The target was the beta-lactamase HcpC from an unclassified Pseudoalteromonas, possibly a single domain of the protein. Its binding site was a mostly helical surface bearing nonpolar, polar and basic side chains.

Target sequence: MLEQNPELTPETQALIEKAQRGDADAQCNLGLMYINGQGVAQSDEKAVEYYHLAAEQGNALGQCNLGVMYKRGKGVAQSDEKAVKYYQLAAGQGNALGQCNLGVMYERGKGVAQSDESG

Starting minibinder, 72 residues: LLRLIYKAFKAIGDPEVSKKLTDGFEELMNSGDKEKARKKLASLLDKYAGPYFDDDTIKAIKRVLKRWVPAN

Structure prediction before any mutation:
Amino acid sequence: MLEQNPELTPETQALIEKAQRGDADAQCNLGLMYINGQGVAQSDEKAVEYYHLAAEQGNALGQCNLGVMYKRGKGVAQSDEKAVKYYQLAAGQGNALGQCNLGVMYERGKGVAQSDESG
Amino acid sequence: LLRLIYKAFKAIGDPEVSKKLTDGFEELMNSGDKEKARKKLASLLDKYAGPYFDDDTIKAIKRVLKRWVPAN
């Protein structure tokens, strides 16, 4: 794992350390920082890496955000099927972002076999 | 569906983005100039929503908002 320590604020450095220790919320937050180039050099690939770590630990925001990365093909090869899988995991935990993204996937028939009841 | 959209905005993990979108949504609900508020929220979605909503979902949200608050 590449780390960029020069120019890091204490807040960013503390977040990186928490993420490295396996804190799933920190992993998701760090992924967002890589998306925006906030406190770190922008990288879709690094964002996906941290979102995947958070998602594997059951973090619903990480699952939903990873789904968006797959849907858009950012940092990973585009896949509607994987996007739906991660949205389903997040939605199953009650996450409204996952519910919203998943509902639109069903409406459009992307990565699924049929429309759902959202309309 | 509007309630789910609002809950989704509140669920955004970046508190600054969450606040921008929820404030825009609340302005739309409370504003006398619905068309101006809708256009402002659509702009906020285009600018900030991409990490949290996929492209199809952003389009769908905009359609729902336009139906609720017609342009004319």

All structures and outcomes described here were computed predictions, and binding was never measured. Mutations were made in the binder, and each variant was built on and compared with the working design, the best one up to that point.

The first variant was Leu4→Asn + Ile61→Pro. Leu4, in helix 1, lay against target Ala96, Gln99 and Cys100, while Ile61, in helix 4, grazed Cys100. The variant was expected to bind far less tightly than the working design, and it could not be placed reliably on the target. Lost nonpolar contact or a proline-disrupted helix could each have been responsible.

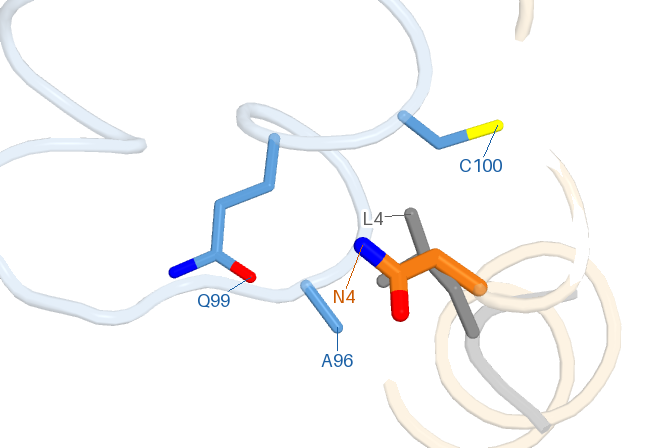
Leu4→Asn beside target Ala96, Gln99 and Cys100, with the old side chain gray, the new one orange and target residues blue. The close-ups each come from a single predicted structure, whose polar contacts are dashed; a bond that most other predictions lack is treated as absent in the text.

Ser43→Glu changed a helix 3 residue that had no persistent target contact. When introduced, it had essentially no effect on predicted binding. The glutamate also stayed clear of the target, although binder Pro51 shifted from target Ile35 to Leu32.

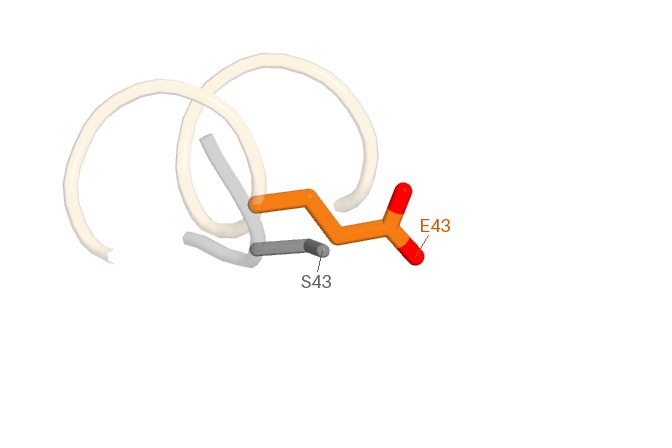
Ser43→Glu, with no target residue near enough to draw.

Asp54→Asn altered a loop residue that rested against target Lys71 and hydrogen-bonded to Tyr87 and, through the backbone, Asn101. The result was a loss of predicted affinity. Asparagine kept all these contacts, suggesting that the negative charge itself mattered beside target Lys71 and Arg72.

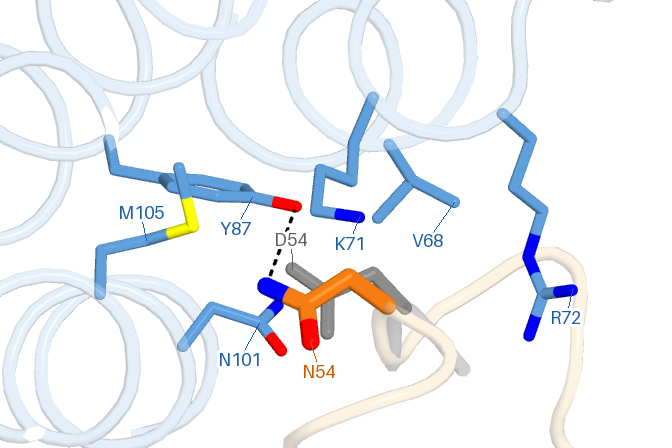
Asp54→Asn among target Lys71, Arg72, Tyr87 and Asn101.

Phe53→Val replaced the adjacent loop residue, which contacted target Leu97 and Cys100 and made a backbone hydrogen bond to Arg72. The prediction classed it as strongly affinity-lowering. Valine only skimmed target Val68, Leu97 and Asn101, and binder Tyr52 lost its backbone bond to target Asn101. The small, branched side chain probably could not seat the loop as the ring had.

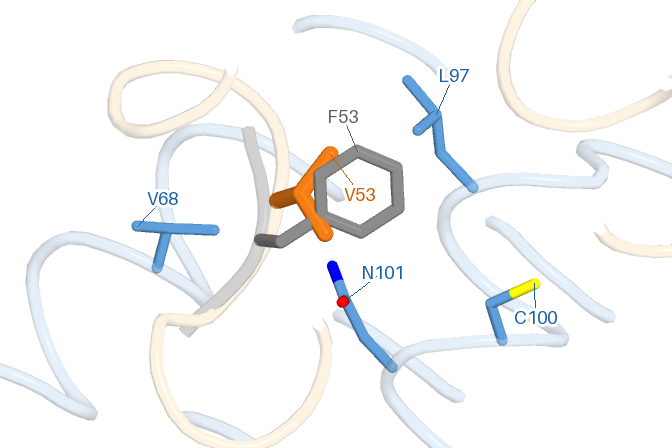
Phe53→Val facing target Val68, Leu97, Cys100 and Asn101.

Asp54→Asn + Asp55→Asn neutralized both the loop aspartate beside target Lys71 and its helix 4 neighbor, which formed a salt bridge with that lysine. With these mutations, computed affinity fell. Asn54 retained its contacts and Asn55 hydrogen-bonded to target Arg72, but binder positions 55 and 56 both lost their bridges to target Lys71. Reduced charge complementarity was again plausible, though Asp54→Asn alone had already been unfavorable.

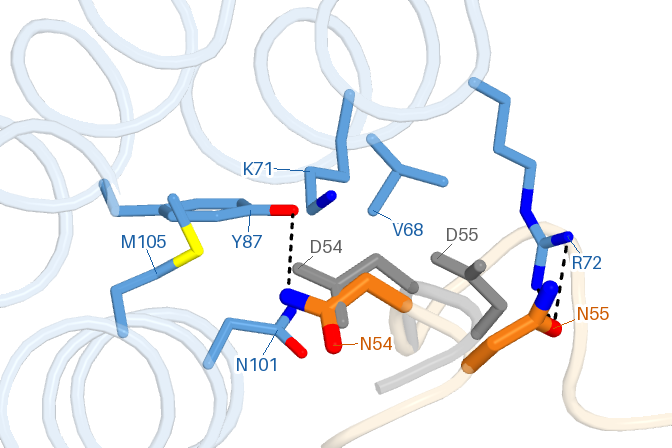
Asp54→Asn + Asp55→Asn near target Lys71, Arg72, Tyr87 and Asn101.

Ala11→Leu enlarged a helix 1 residue that touched target Leu97. Binding was predicted to be poorer. Leucine reached target Asn95 and Ala96 as well as Leu97, so the added contact may have reflected crowding where a small side chain fitted.

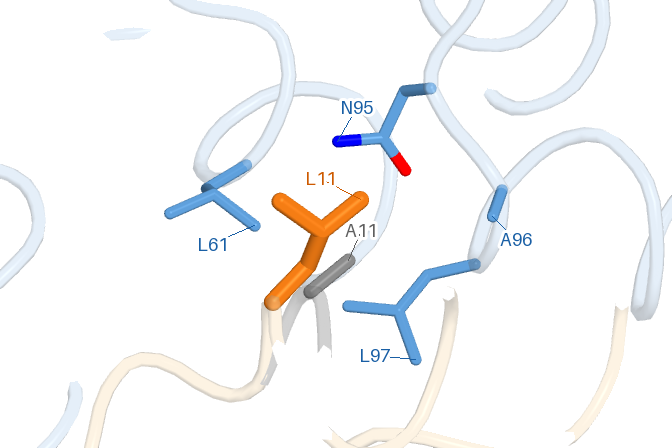
Ala11→Leu against target Leu61, Asn95, Ala96 and Leu97.

Gly13→Phe + Thr57→Arg changed a loop glycine marginally touching target Leu32 and Leu61, and a helix 4 threonine that sat against target Cys100, Asn101 and Val104 and hydrogen-bonded to Asn101. The variant was expected to bind much more weakly, and no dependable binding arrangement emerged. Either bulky replacement might have obstructed the interface.

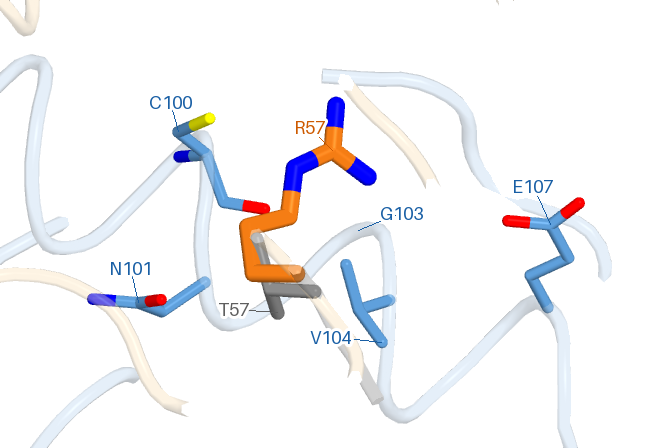
Thr57→Arg beside target Cys100, Asn101, Val104 and Glu107.

Asp56→Glu + Ile61→Glu lay in helix 4, where Asp56 formed salt bridges with target Lys71, Arg108 and Lys110, and Ile61 brushed target Cys100. Introducing the pair left modelled binding about the same. Glu56 engaged only target Arg108, and Glu61 remained peripheral. Retaining the charge at position 56 may have mattered more than retaining every bridge.

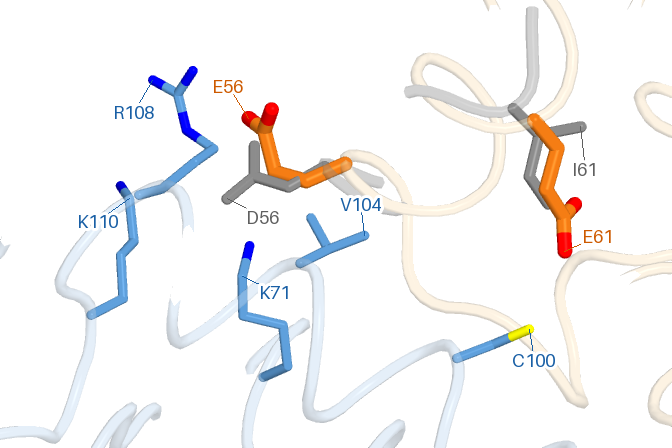
Asp56→Glu + Ile61→Glu with target Lys71, Cys100, Arg108 and Lys110.

Pro70→Glu affected the end of helix 4, which made no lasting target contact. Predicted affinity was roughly at parity with the working design, consistent with the glutamate also finding no partner on the target.

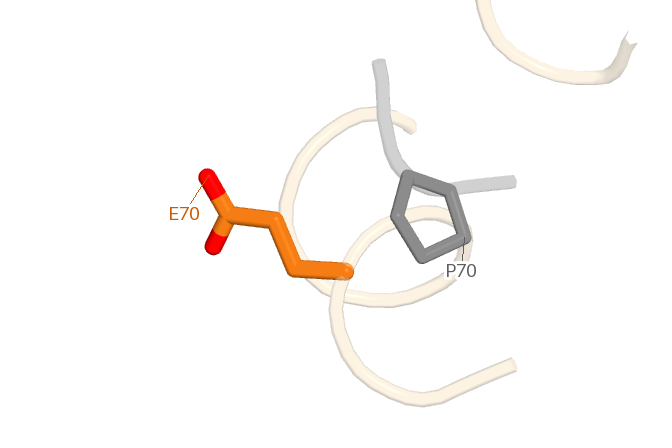
Pro70→Glu, with no target residue within drawing range.

Ile12→Phe changed a loop residue resting on target Leu97. The prediction classed it as affinity-preserving. The ring kept that contact, binder Pro51 and Tyr52 gained contacts with target Leu32 and Leu61, respectively, and binder Asp55 switched its salt bridge from target Lys71 to Arg72. These adjustments apparently brought no net benefit.

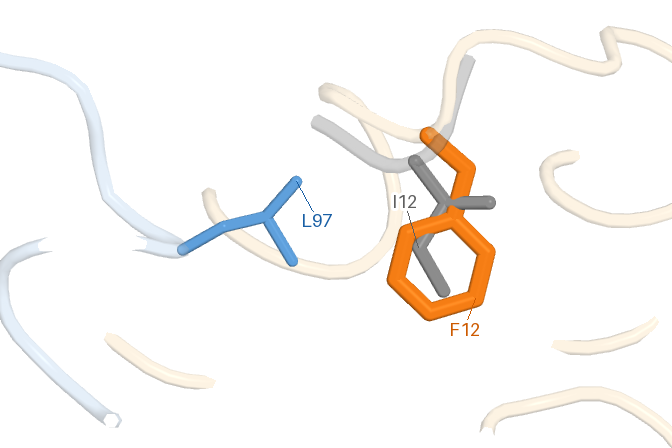
Ile12→Phe next to target Leu97.

Ile12→Met substituted the same neighbor of target Leu97. With this mutation, predicted affinity climbed, and the variant became the working design. Met12 still lay on target Leu97, binder Tyr52 reached target Leu61, and binder Asp55 moved its bridge to target Arg72. Phenylalanine had produced these shifts too, so they did not explain the gain. The flexible, unbranched methionine may simply have fitted better.

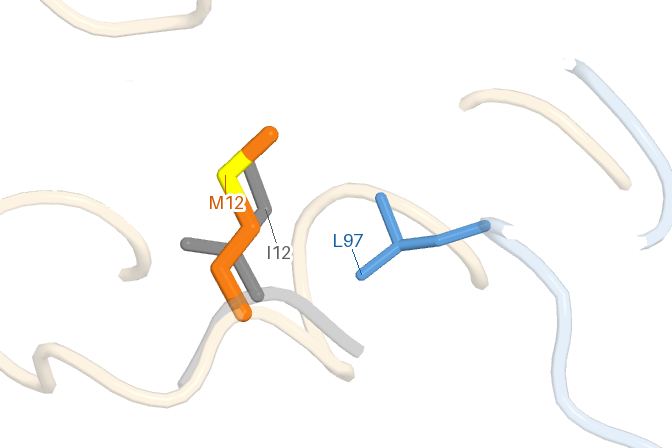
Ile12→Met next to target Leu97.

Lys66→Glu + Pro70→Lys changed two helix 4 residues lacking stable target contacts. Binding was predicted to be better, and both mutations were carried forward with Met12. Neither new residue engaged the target, so contacts offered no explanation. Removing proline and placing opposite charges a turn apart might have stabilized the helix, although the earlier replacement of Pro70 with glutamate had been neutral.

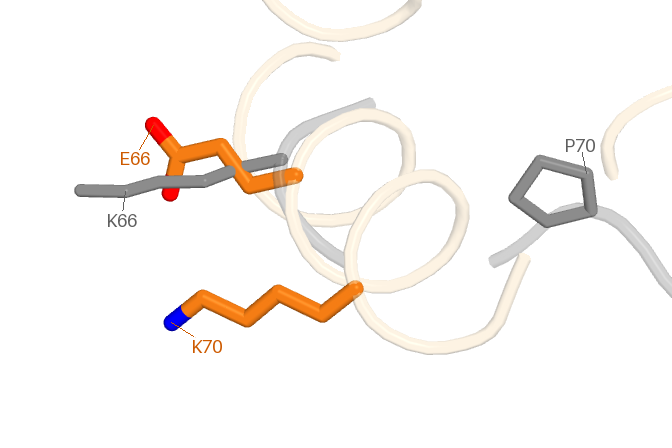
Lys66→Glu + Pro70→Lys, with no target residue close enough to show.

Ala11→Ser + Ala42→Val changed the alanine against target Leu97 and a helix 3 alanine outside the interface. The variant was expected to bind about as well as the working design and was not retained. Serine maintained the contact, probably because it is small, and Val42 made no steady contact with the target.

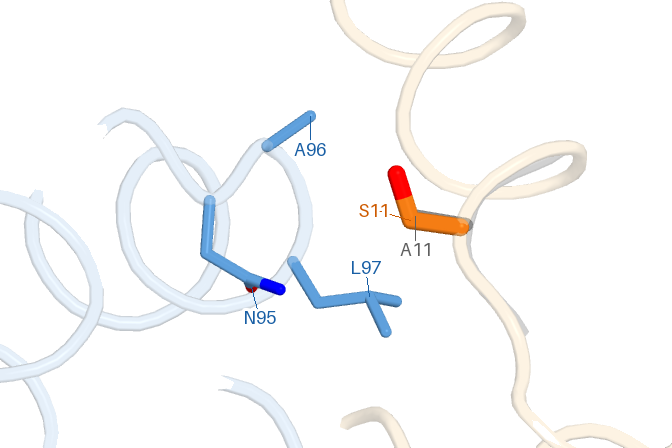
Ala11→Ser beside target Asn95, Ala96 and Leu97.

Ala11→Leu + Ile58→Pro involved the same alanine on target Leu97 and a helix 4 isoleucine that lightly touched target Arg72. When introduced, the pair severely impaired predicted binding, leaving the binder's placement uncertain. Leucine had been unfavorable before, and proline, which cannot donate a backbone hydrogen bond, plausibly added a distortion of helix 4.

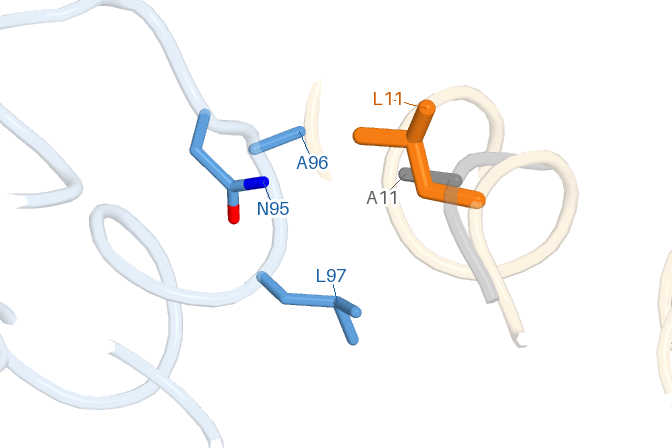
Ala11→Leu beside target Asn95, Ala96 and Leu97.

Ala11→Ser was then made alone at the contact with target Leu97. It gave approximate parity in predicted affinity. Serine again preserved the contact, with no apparent advantage from its hydroxyl group.

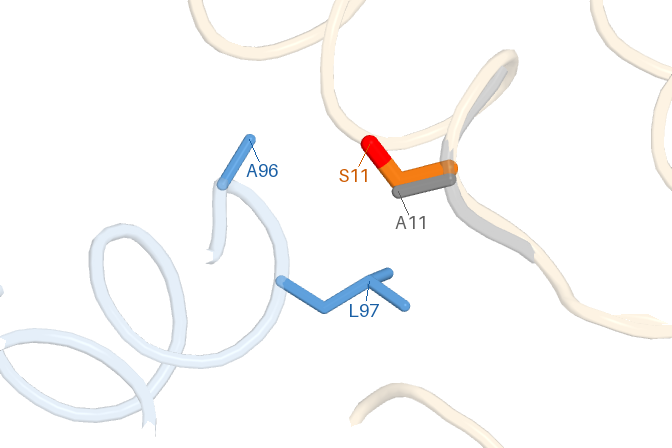
Ala11→Ser with target Ala96 and Leu97.

Gly50→Ser added a side chain to a loop residue whose backbone hydrogen-bonded to target Arg72. The variant was computed to be affinity-preserving. The bond persisted, presumably because it required no particular side chain and the loop had room for serine.

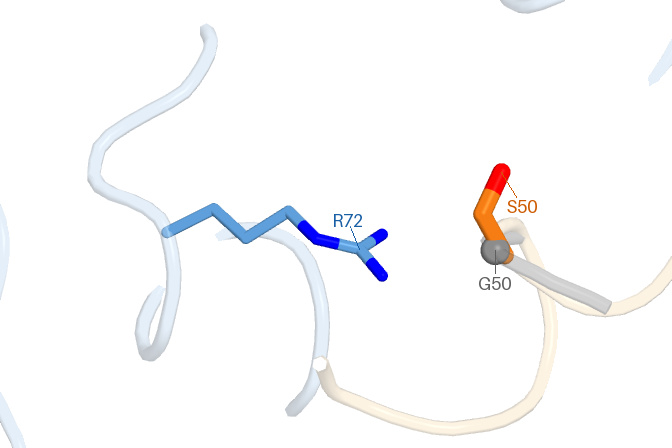
Gly50→Ser near target Arg72.

Asp55→Glu lengthened the helix 4 residue that now formed a salt bridge with target Arg72. With this mutation, modelled affinity was largely preserved. Glutamate only grazed the arginine, suggesting that this particular bridge was dispensable, at least while the negative charge remained.

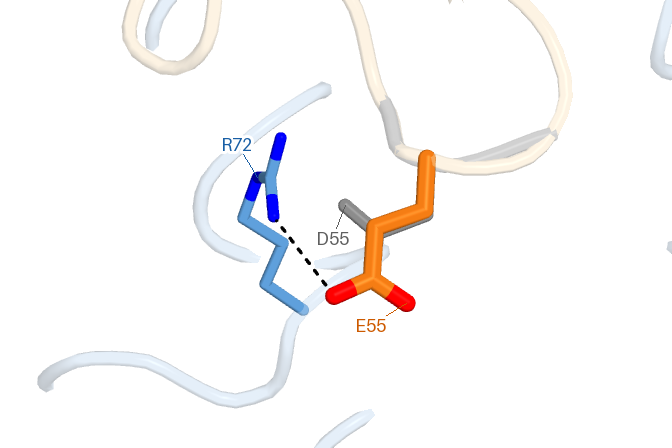
Asp55→Glu near target Arg72.

The best design overall carried Ile12→Met + Lys66→Glu + Pro70→Lys. It was predicted to bind far better than the starting design, and its interface was modelled with confidence.

Final sequence: LLRLIYKAFKAMGDPEVSKKLTDGFEELMNSGDKEKARKKLASLLDKYAGPYFDDDTIKAIKRVLERWVKAN

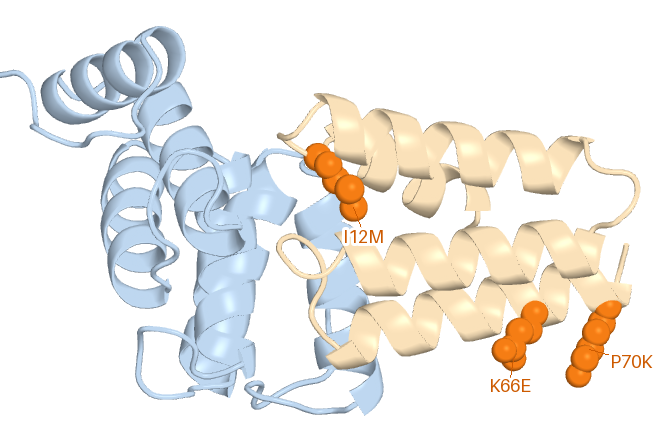
The final complex, with the target pale blue, the binder pale orange and the side chains that differ from the start as orange spheres.

Taken together, the predictions favored an interface carried by binder residues 50 to 57, supported by Leu4, Ala8, Ala11 and Met12 around target Ala96, Leu97 and Cys100. On this nonpolar patch they preferred the large ring of Phe53 to valine, a small residue at binder position 11, and methionine to isoleucine or phenylalanine at position 12. Binder Pro51 and Tyr52 covered the neighboring surface of target Leu32, Ile35 and Leu61, while the compact, polar Thr57 hydrogen-bonded to target Asn101, although none of these three was varied alone.

Opposite target Lys71, Arg72, Arg108 and Lys110, the predictions favored acidic residues at binder positions 54 to 56, most clearly Asp54, with glutamate tolerated at 55 and 56. Away from the interface, they favored binder Glu66 and Lys70 together. They disfavored neutralizing position 54, shrinking position 53 and placing leucine at position 11. Proline at 58 or 61, asparagine at 4, and bulky residues at 13 and 57 also appeared best avoided, though that evidence came only from paired mutations.